Test yourself on a minibinder for a LysM domain-containing protein

The target is a LysM domain-containing protein from Chryseobacterium.

Target sequence: MKKVQKKYEIEVGDTTSAIADKLGLSVAELVYYHNLHSGVVDEYIYGDILPQKLKYILLPISYEQEIPIPPKVEYSSANVTKATGKTMKKYGITERYFQHEKMINELDFEIDIMEEIHDDLYVATFNKHSVRINNSDSFRLAEQLYYKIDQCIYPLKLSSNHDGSFKSVVNSKEIKERWIRQRPELEEYYQGETGAEILSKAEEALCNAELYGNRLLNSIFFKLWHTPVYRSYAYGKTVEYEDHYLIFPQHTGIKFKVSLNSDLKINENNKFIIRLTGSCIDSRSENELWNAPSNALVNRNPEHTVKGDIRMVFKIDETDKRIFSVAGFIELQGKNHHKRIEIGIYEL

Starting binder, the first incumbent: RKVEFDLDDLSIEELVSLAFFLGQLLGDDDDDDDIFDFLFLLFSILDDDDKDDEEMEEILERIDSIIEKSGGSMGDQMRKVKEKVEDEYQERRR

The predicted pose of the binder on its target:
């Protein structure tokens, strides 16, 4: 029997959070399914303000008001482990950056991921494409330079640990060779000292595999992709650790204490749900974080540390144990700064 | 063809994009007082409409240090960008 697509008809004055609350869903769950199945980037839900052209929010076919279902055996534990072999998956990614509740940047792209899993070898090859910056693929001069440098990185081949965490860049030699071949054309095209300095920085980054690997995790996509979600989960037990997230253009990541939890159920869409939650534990003051080059000149006040939250929902397909989607946000709140990243990663 | 890539020819929005995307991609914690440090400080100025005068003066002193270290055409461009960003900040504050 074929499934019928459920929809919510948007009413005047609706916000994303109000709709999620009305429907008994988290904002992440509402946005994730809709953006995954919309097929039209201009209809994607970016935040609490809905796109003006959007008439319907797509709902999971399995969406139901809570209906009592006789309990089956619930899992007391789960072991989430990638299946051996090759897979090829395609993902759409939306990254939205907010400053004082105003969106200041949006990055959208697609990425193709081929994973090869053997014994003790976990390797993935990434190919990025369909890049849009602030809803445009007609790049201005600065964005064009970013795009041209970024293109030299792909195909990108990475290895990971068993738990999914980042291990190393495998094809650094190929990346270096691609950069060296492209640099003369870029140098001839971009004239002046500023261009020359940026291209010099790109060479330093792309020709040093260890340094480049560390910078890769400045990307929220690669950071979340390498979250150590592949592990054992048990009822009443949380996995806690410390991590760092680069939130806006600053030199170092912000320290968070995070935990991973599993719902320990497989939903009707055959997905494991893993929830990453955390709070900022960075001891640096707001001034140190944003103005750090002159720390000696500013009287530090630990009472003005920033507060921050991270909340991400990972959905992993039970059949192939690959990420189906990740959706959520990272937020920092200080006295003078309010910064937020909203991200959706979803299989196409 | 060829294009002159001068900082002082970029709009505020392009400077933000440069700081944001290229800074994330190419920035180096060990490489103090480079172009990305300069752009980061500019972004910090525009991030908060309500900086006190002492905080603003400290940021501007650091920017001046980077400009002086850079010198030449780059220093001149950075100086013009600093002025543009200062004007934008004062406009927003009023």
């Amino acid at each position: 029997m074929k499934k019928v697509q459920k929809k919510y008809e948007i009413e005047v004055g609706d916000t994303t959070s109000a709709i999620a609350d009305k429907l008994g869903l988290s904002v992440a769950e509402l946005v994730y399914y809709h953006n995954l199945h919309s097929g039209v980037v201009d209809e994607y839900i970016y935040g609490d303000i809905l796109p003006q052209k959007l008439k319907y929010i797509l709902l999971p076919i399995s969406y139901e008001q809570e209906i009592p279902i006789p309990p089956k055996v619930e899992y007391s534990s789960a072991n989430v482990t990638k299946a051996t072999g090759k897979t090829m998956k395609k993902y759409g990614i939306t990254e939205r950056y907010f400053q004082h509740e105003k969106m200041i940047n949006e990055l959208d792209f697609e990425i193709d991921i081929m994973e090869e899993i053997h014994d003790d070898l976990y390797v993935a090859t990434f190919n990025k494409h369909s890049v849009r910056i602030n809803n445009s693929d007609s790049f201005r001069l600065a964005e064009q330079l970013y795009y041209k440098i970024d293109q030299c990185i792909y195909p990108l081949k990475l290895s990971s640990n068993h738990d999914g965490s980042f291990k190393s860049v495998v094809n650094s030699k190929e990346i270096k060779e691609r950069w060296i071949r492209q640099r003369p054309e870029l140098e001839e095209y971009y004239q002046g000292e500023t261009g020359a300095e940026i291209l010099s920085k790109a060479e330093e980054a792309l020709c040093n595999a260890e340094l480049y690997g560390n910078r890769l995790l400045n990307s929220i996509f690669f950071k979340l992709w390498h979250t150590p979600v592949y592990r054992s989960y048990a009822y009443g037990k949380t996995v806690e650790y410390e991590d760092h997230y680069l939130i806006f253009p600053q030199h170092t990541g912000i320290k968070f204490k995070v935990s991973l939890n599993s719902d320990l159920k497989i939903n009707e869409n055959n997905k494991f749900i893993i929830r990453l939650t955390g709070s900022c534990i960075d001891s640096r003051s707001e001034n140190e974080l944003w103005n750090a080059p002159s720390n000696a000149l500013v009287n530090r006040n630990p009472e003005h540390t920033v507060k921050g939250d991270i909340r991400m929902v990972f959905k992993i397909d039970e059949t192939d144990k690959r990420i189906f989607s990740v959706a959520g946000f990272i937020e920092l709140q200080g006295k003078n700064h309010h910064k937020r990243i909203e991200i959706g990663i979803y299989e196409l | 063809r060829k294009v002159e890539f001068d900082l002082d020819d970029l709009s505020i929005e392009e400077l933000v994009s440069l700081a944001f995307f290229l800074g994330q991609l190419l920035g180096d914690d060990d490489d103090d007082d480079d172009i990305f440090d300069f752009l980061f400080l500019l972004f910090s100025i525009l991030d908060d409409d309500d900086k006190d005068d002492e905080e603003m003066e400290e940021i501007l002193e650091r920017i001046d240090s980077i400009i002086e270290k850079s010198g030449g055409s780059m220093g001149d461009q950075m100086r013009k960008v600093k002025e543009k960003v200062e004007d934008e900040y004062q406009e927003r504050r009023r």

Nothing here was tested in the laboratory: the structures are modelled, and every effect on binding is a model's prediction.

What happens in trial 1, when arginine 1 to glycine, in the binder's leading loop, is joined by aspartate 47 to phenylalanine, in its second helix? Predicted affinity stays about level, so the incumbent is kept. Asp47 hydrogen-bonds to target Gln99 and His337 and forms a salt bridge with target Lys339. Phe47 gives these up, packing on target Gln99 and Ile104 instead. The new nonpolar contact may roughly offset the lost polar ones. Residue 1 only grazes target Tyr189 either way.

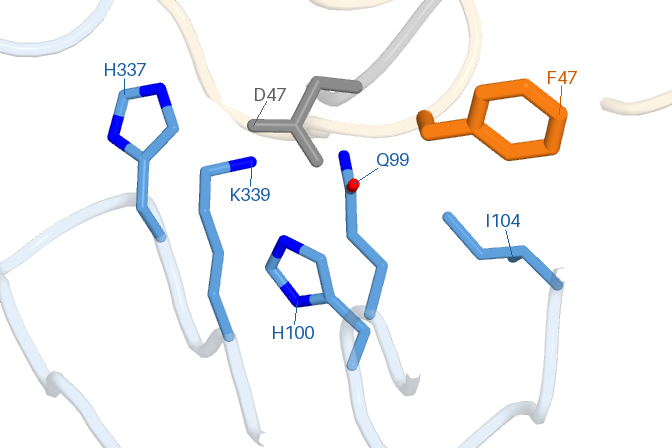
Close-up of aspartate 47 to phenylalanine, with the old side chain gray, the new one orange and target residues, including Gln99, Ile104 and Lys339, blue. Throughout, dashed lines are the polar contacts of just the one model drawn; the text follows the consensus of the predictions, so the two can differ.

Trial 2 returns to the starting design. How does it respond to glutamate 14 to isoleucine, in the first helix, with aspartate 48 to arginine, in the loop after the second helix? The pair makes no clear difference to predicted affinity, and neither substitution is kept. Glu14 packs on target Arg140 and its side chain hydrogen-bonds to the backbone of target Leu141; Ile14 can only pack on Leu141. Arg48 reaches target His100, Asn336 and His337, which perhaps makes up for that loss.

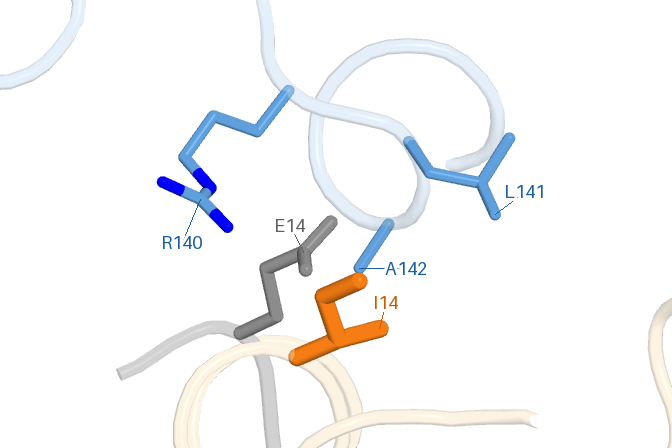
Close-up of glutamate 14 to isoleucine, with target Arg140, Leu141 and Ala142 drawn.

In trial 3, what do glutamate 14 to aspartate and aspartate 47 to threonine do to the same starting design? Together they are predicted to bind more tightly, and both are carried forward. The Asp14 side chain hydrogen-bonds to the backbone of target Leu141 and Ala142, where Glu14 bonded only to that of Leu141. Thr47 makes just a faint contact with target Gln99, losing the salt bridge to Lys339. The better-anchored acid at 14 may explain the gain, but the trial does not separate the two substitutions.

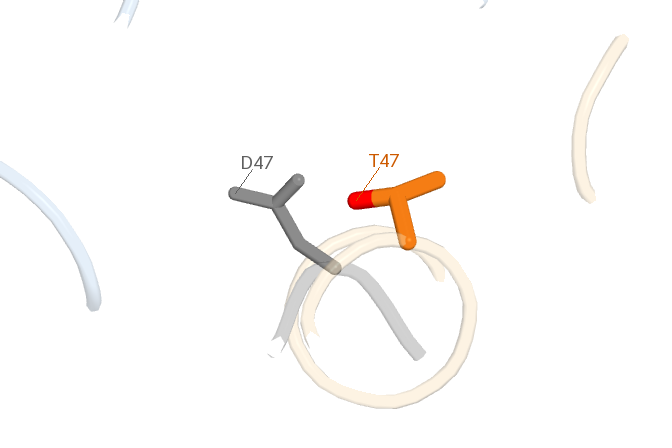
Close-up of aspartate 47 to threonine, the old binder laid onto the new pose, with no target residue close enough to be drawn.

Trial 4 builds on that new incumbent. What follows from glutamine 24 to proline, in the first helix, aspartate 29 to glycine, in the loop after it, and aspartate 50 to glutamate, in the loop after the second helix? The predicted effect is neutral, and the incumbent stands. Gln24 packs on target Pro249; Pro24 packs on target Leu246 instead, and its backbone hydrogen-bonds to target Asn218. Residue 29 stays at the margin, while the longer Glu50 packs on target His100, which Asp50 only brushes. Small gains and losses seem to cancel.

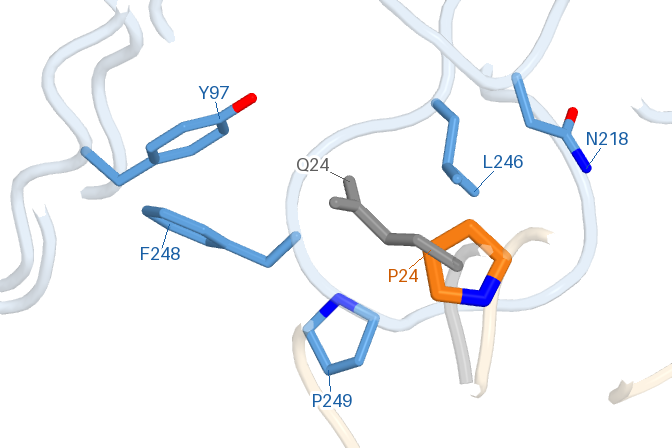
Close-up of glutamine 24 to proline, with target residues including Asn218, Leu246 and Pro249 drawn.

Can a larger aromatic ring serve in the leading loop? Trial 5 tries phenylalanine 5 to tryptophan, along with glutamine 24 to leucine. The pair is inferior by a wide margin in the score, and is dropped. Trp5 still packs on target Leu141, Leu145, Tyr190 and Gly195 and keeps its backbone pairing with target Gln191. It gains Ile198 but loses Ala142 and Thr194. Leu24 packs on target Pro249, as Gln24 does. These contacts do not account for so large a drop; tryptophan's extra bulk may fit poorly, but that is only a guess.

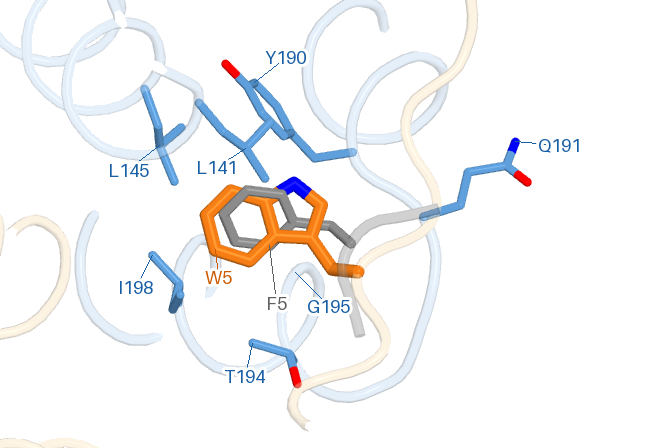
Close-up of phenylalanine 5 to tryptophan, with target residues including Leu141, Tyr190, Gly195 and Ile198 drawn.

What does trial 6 do to the incumbent with arginine 1 to tyrosine, leucine 7 to proline, also in the leading loop, and phenylalanine 40 to methionine, in the second helix? It is predicted to bind far more weakly, so all three are discarded. Tyr1 gains packing on target Tyr189. Pro7 still packs on target Thr194 but loses the backbone hydrogen bond that Leu7 makes there. Met40 keeps target Pro249 and gains His251, yet leaves Gln250, Asn291, Ala292 and Pro293. Lost contact at 7 and 40 may both contribute, in shares the trial cannot settle.

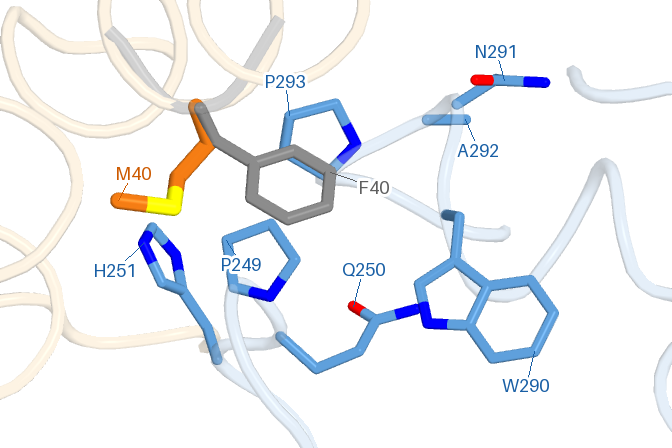
Close-up of phenylalanine 40 to methionine, with target residues including Pro249, His251, Ala292 and Pro293 drawn.

How does the incumbent take trial 7, which combines phenylalanine 20 to histidine, in the first helix, aspartate 29 to glycine, and serine 44 to glutamine, in the second helix? Predicted affinity rises, and all three substitutions join the incumbent. His20 still packs on target Tyr97 and Asn105 and adds a hydrogen bond to Asn105. The backbone of Gly29 hydrogen-bonds to target Asn295. Ser44 bonds to target Asn291, whereas Gln44 packs on target Trp290 and bonds to its backbone. The added polar contacts plausibly help, though no single substitution can be credited.

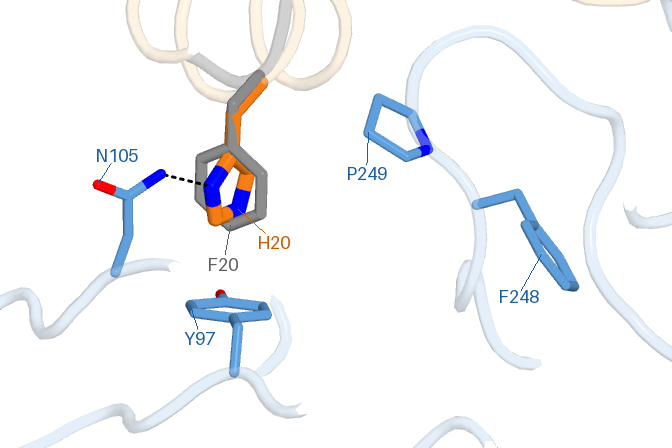
Close-up of phenylalanine 20 to histidine, with target Tyr97, Asn105, Phe248 and Pro249 drawn.

Trial 8 asks about two more places in the first helix: what do serine 17 to glutamine and glutamine 24 to proline do? Predicted affinity barely moves, and the incumbent remains. Gln17 keeps Ser17's hydrogen bond to target Glu143 and adds one to Asn105. Pro24 gives up Gln24's hydrogen bond to target Tyr97, while its backbone bonds to Asn218. One polar contact gained and another lost may balance out.

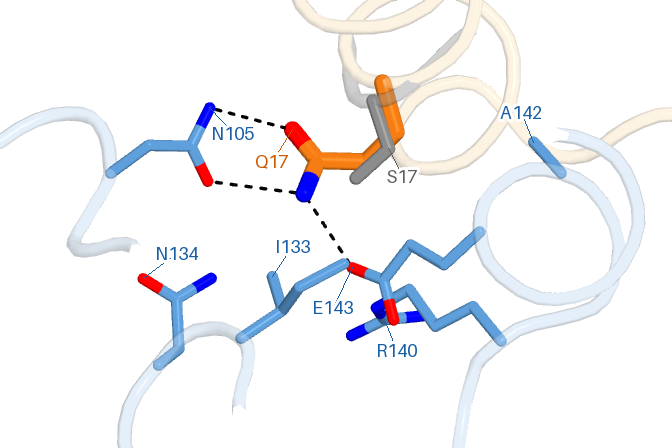
Close-up of serine 17 to glutamine, with target residues including Asn105 and Glu143 drawn.

What if, in trial 9, arginine 1 to glycine is paired with glutamate 55 to aspartate, in the third helix? The score sees no real change, and the incumbent is kept. Glu55 hydrogen-bonds to target Asn291 and His337; the shorter Asp55 holds only Asn291. Binder Lys51 now bonds to His337, which may cover the gap.

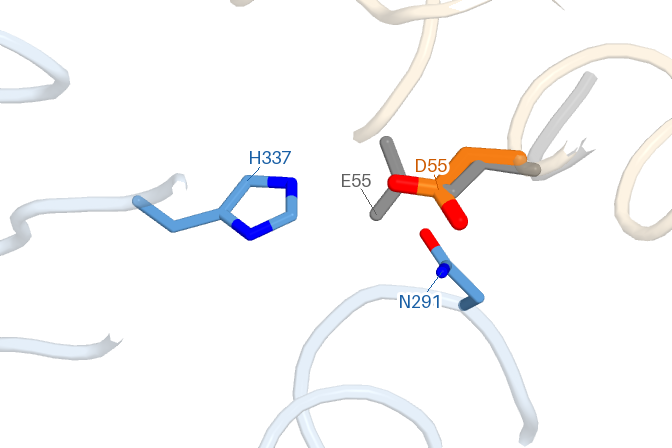
Close-up of glutamate 55 to aspartate, with target Asn291 and His337 drawn.

In trial 10, what comes of leucine 7 to serine, phenylalanine 43 to leucine, in the second helix, and arginine 92 to glutamine, in the fourth? The trio is expected to reduce affinity, and is rejected. Ser7 has no steady target contact, losing both the packing and the backbone bond at target Thr194. Leu43 still packs on target Pro249 but not on Ile104. Gln92 removes a positive charge from near target Lys102, which would not be expected to hurt. The smaller side chains at 7 and 43 are likelier causes, not separable here.

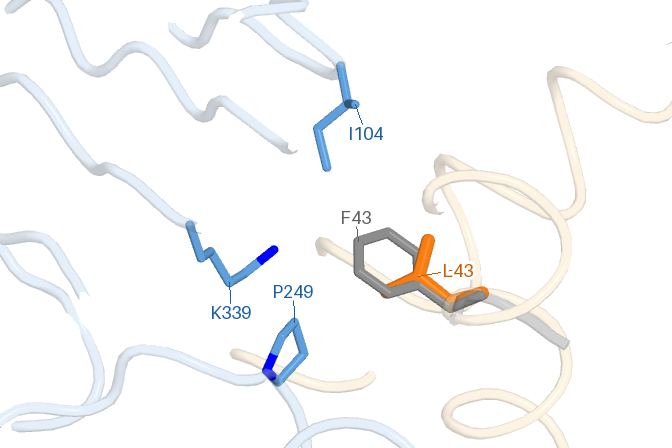
Close-up of phenylalanine 43 to leucine, with target Ile104, Pro249 and Lys339 drawn.

Does the incumbent notice trial 11, arginine 1 to methionine with aspartate 48 to threonine? Hardly: the two designs are predicted to bind about equally well, and the incumbent stays. Met1 remains at the edge, near target Glu188 and Tyr189. Asp48 packs on target Gln99 and hydrogen-bonds to His337; Thr48 bonds to His100 instead. One polar partner appears to stand in for another.

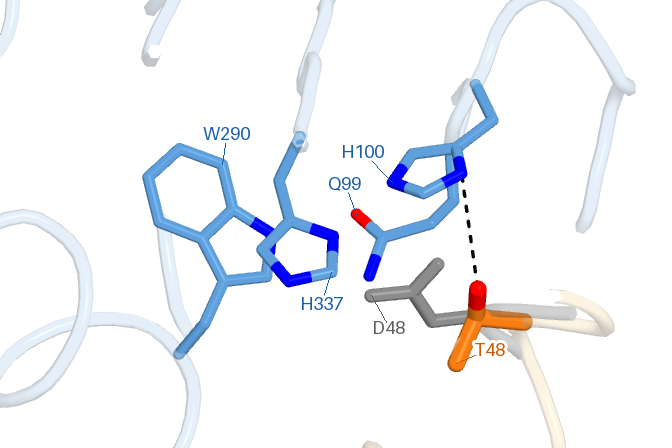
Close-up of aspartate 48 to threonine, with target Gln99, His100, Trp290 and His337 drawn.

What is the effect in trial 12 of valine 16 to methionine, in the first helix, and isoleucine 59 to valine, in the third? There is next to none by prediction, and neither is adopted. Residue 16 only skims target Ile104 before and after, and Val59 packs on target Asn291 just as Ile59 does. Similar contacts fit a similar result.

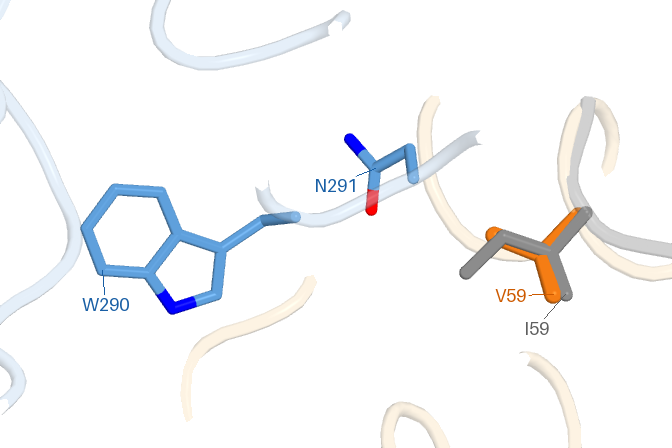
Close-up of isoleucine 59 to valine, with target Trp290 and Asn291 drawn.

And trial 13, phenylalanine 43 to tyrosine beside glutamine 44 to glutamate? The computed effect is again flat, and the incumbent is unchanged. Tyr43 keeps target Ile104 but loses Pro249. Glu44 still packs on target Trp290, trading the bond to its backbone for a salt bridge with target Lys339. That opposite-charge pairing may offset what is lost.

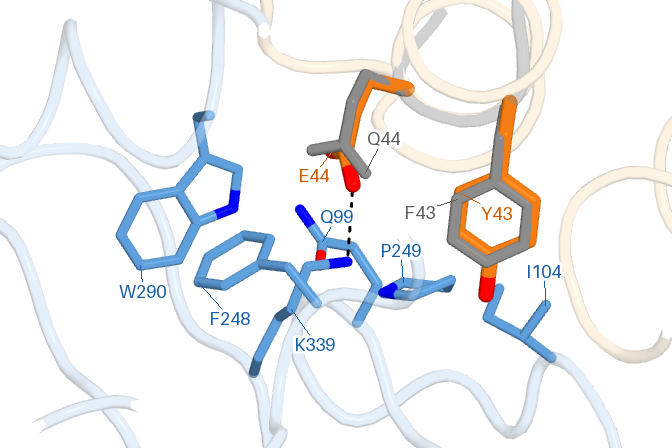
Close-up of phenylalanine 43 to tyrosine and glutamine 44 to glutamate, with target residues including Ile104, Pro249, Trp290 and Lys339 drawn.

The overall best is therefore the design from trial 7, predicted to bind more tightly than the start. It carries Asp14, His20, Gly29, Gln44 and Thr47.

Final binder: RKVEFDLDDLSIEDLVSLAHFLGQLLGDGDDDDDIFDFLFLLFQILTDDDKDDEEMEEILERIDSIIEKSGGSMGDQMRKVKEKVEDEYQERRR

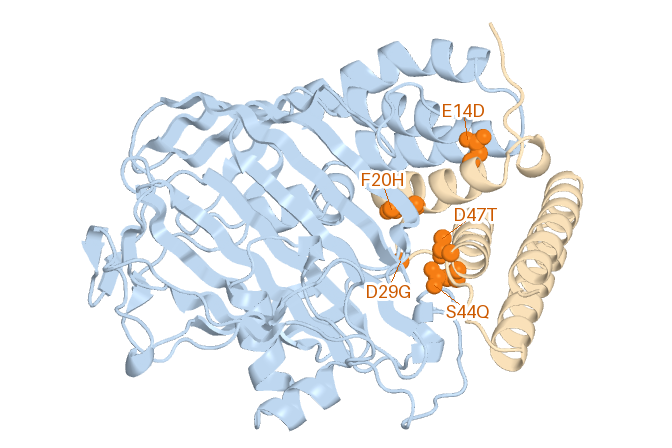
The whole final complex, with the target pale blue, the binder pale orange and the side chains that differ from the start shown as orange spheres.

What does this target want from a binder? In the leading loop, the predictions favor phenylalanine at 5, among target Leu141, Leu145 and Tyr190, and leucine at 7, with its backbone bonded to Thr194. Tryptophan at 5, and proline or serine at 7, appear only in weaker designs, though always with other substitutions. In the first helix, a short acid at 14 suits the backbone of Leu141 and Ala142, and histidine at 20 suits Tyr97 and Asn105; both arrived in improved combinations, so their own shares are unproven. In the second helix, the predictions favor a large aromatic at 40, against Pro249 and Pro293, and an aromatic at 43, where tyrosine is tolerated but leucine belongs to a weaker trio. At 44, glutamine or glutamate can work beside Trp290. Position 47 needs no charge: phenylalanine holds level there, and threonine is part of a gain. Positions 17, 48, 55 and 59 tolerate the modest changes tried. The main things to avoid are extra bulk at 5, loss of the backbone bond at 7 and trimming the aromatics at 40 and 43.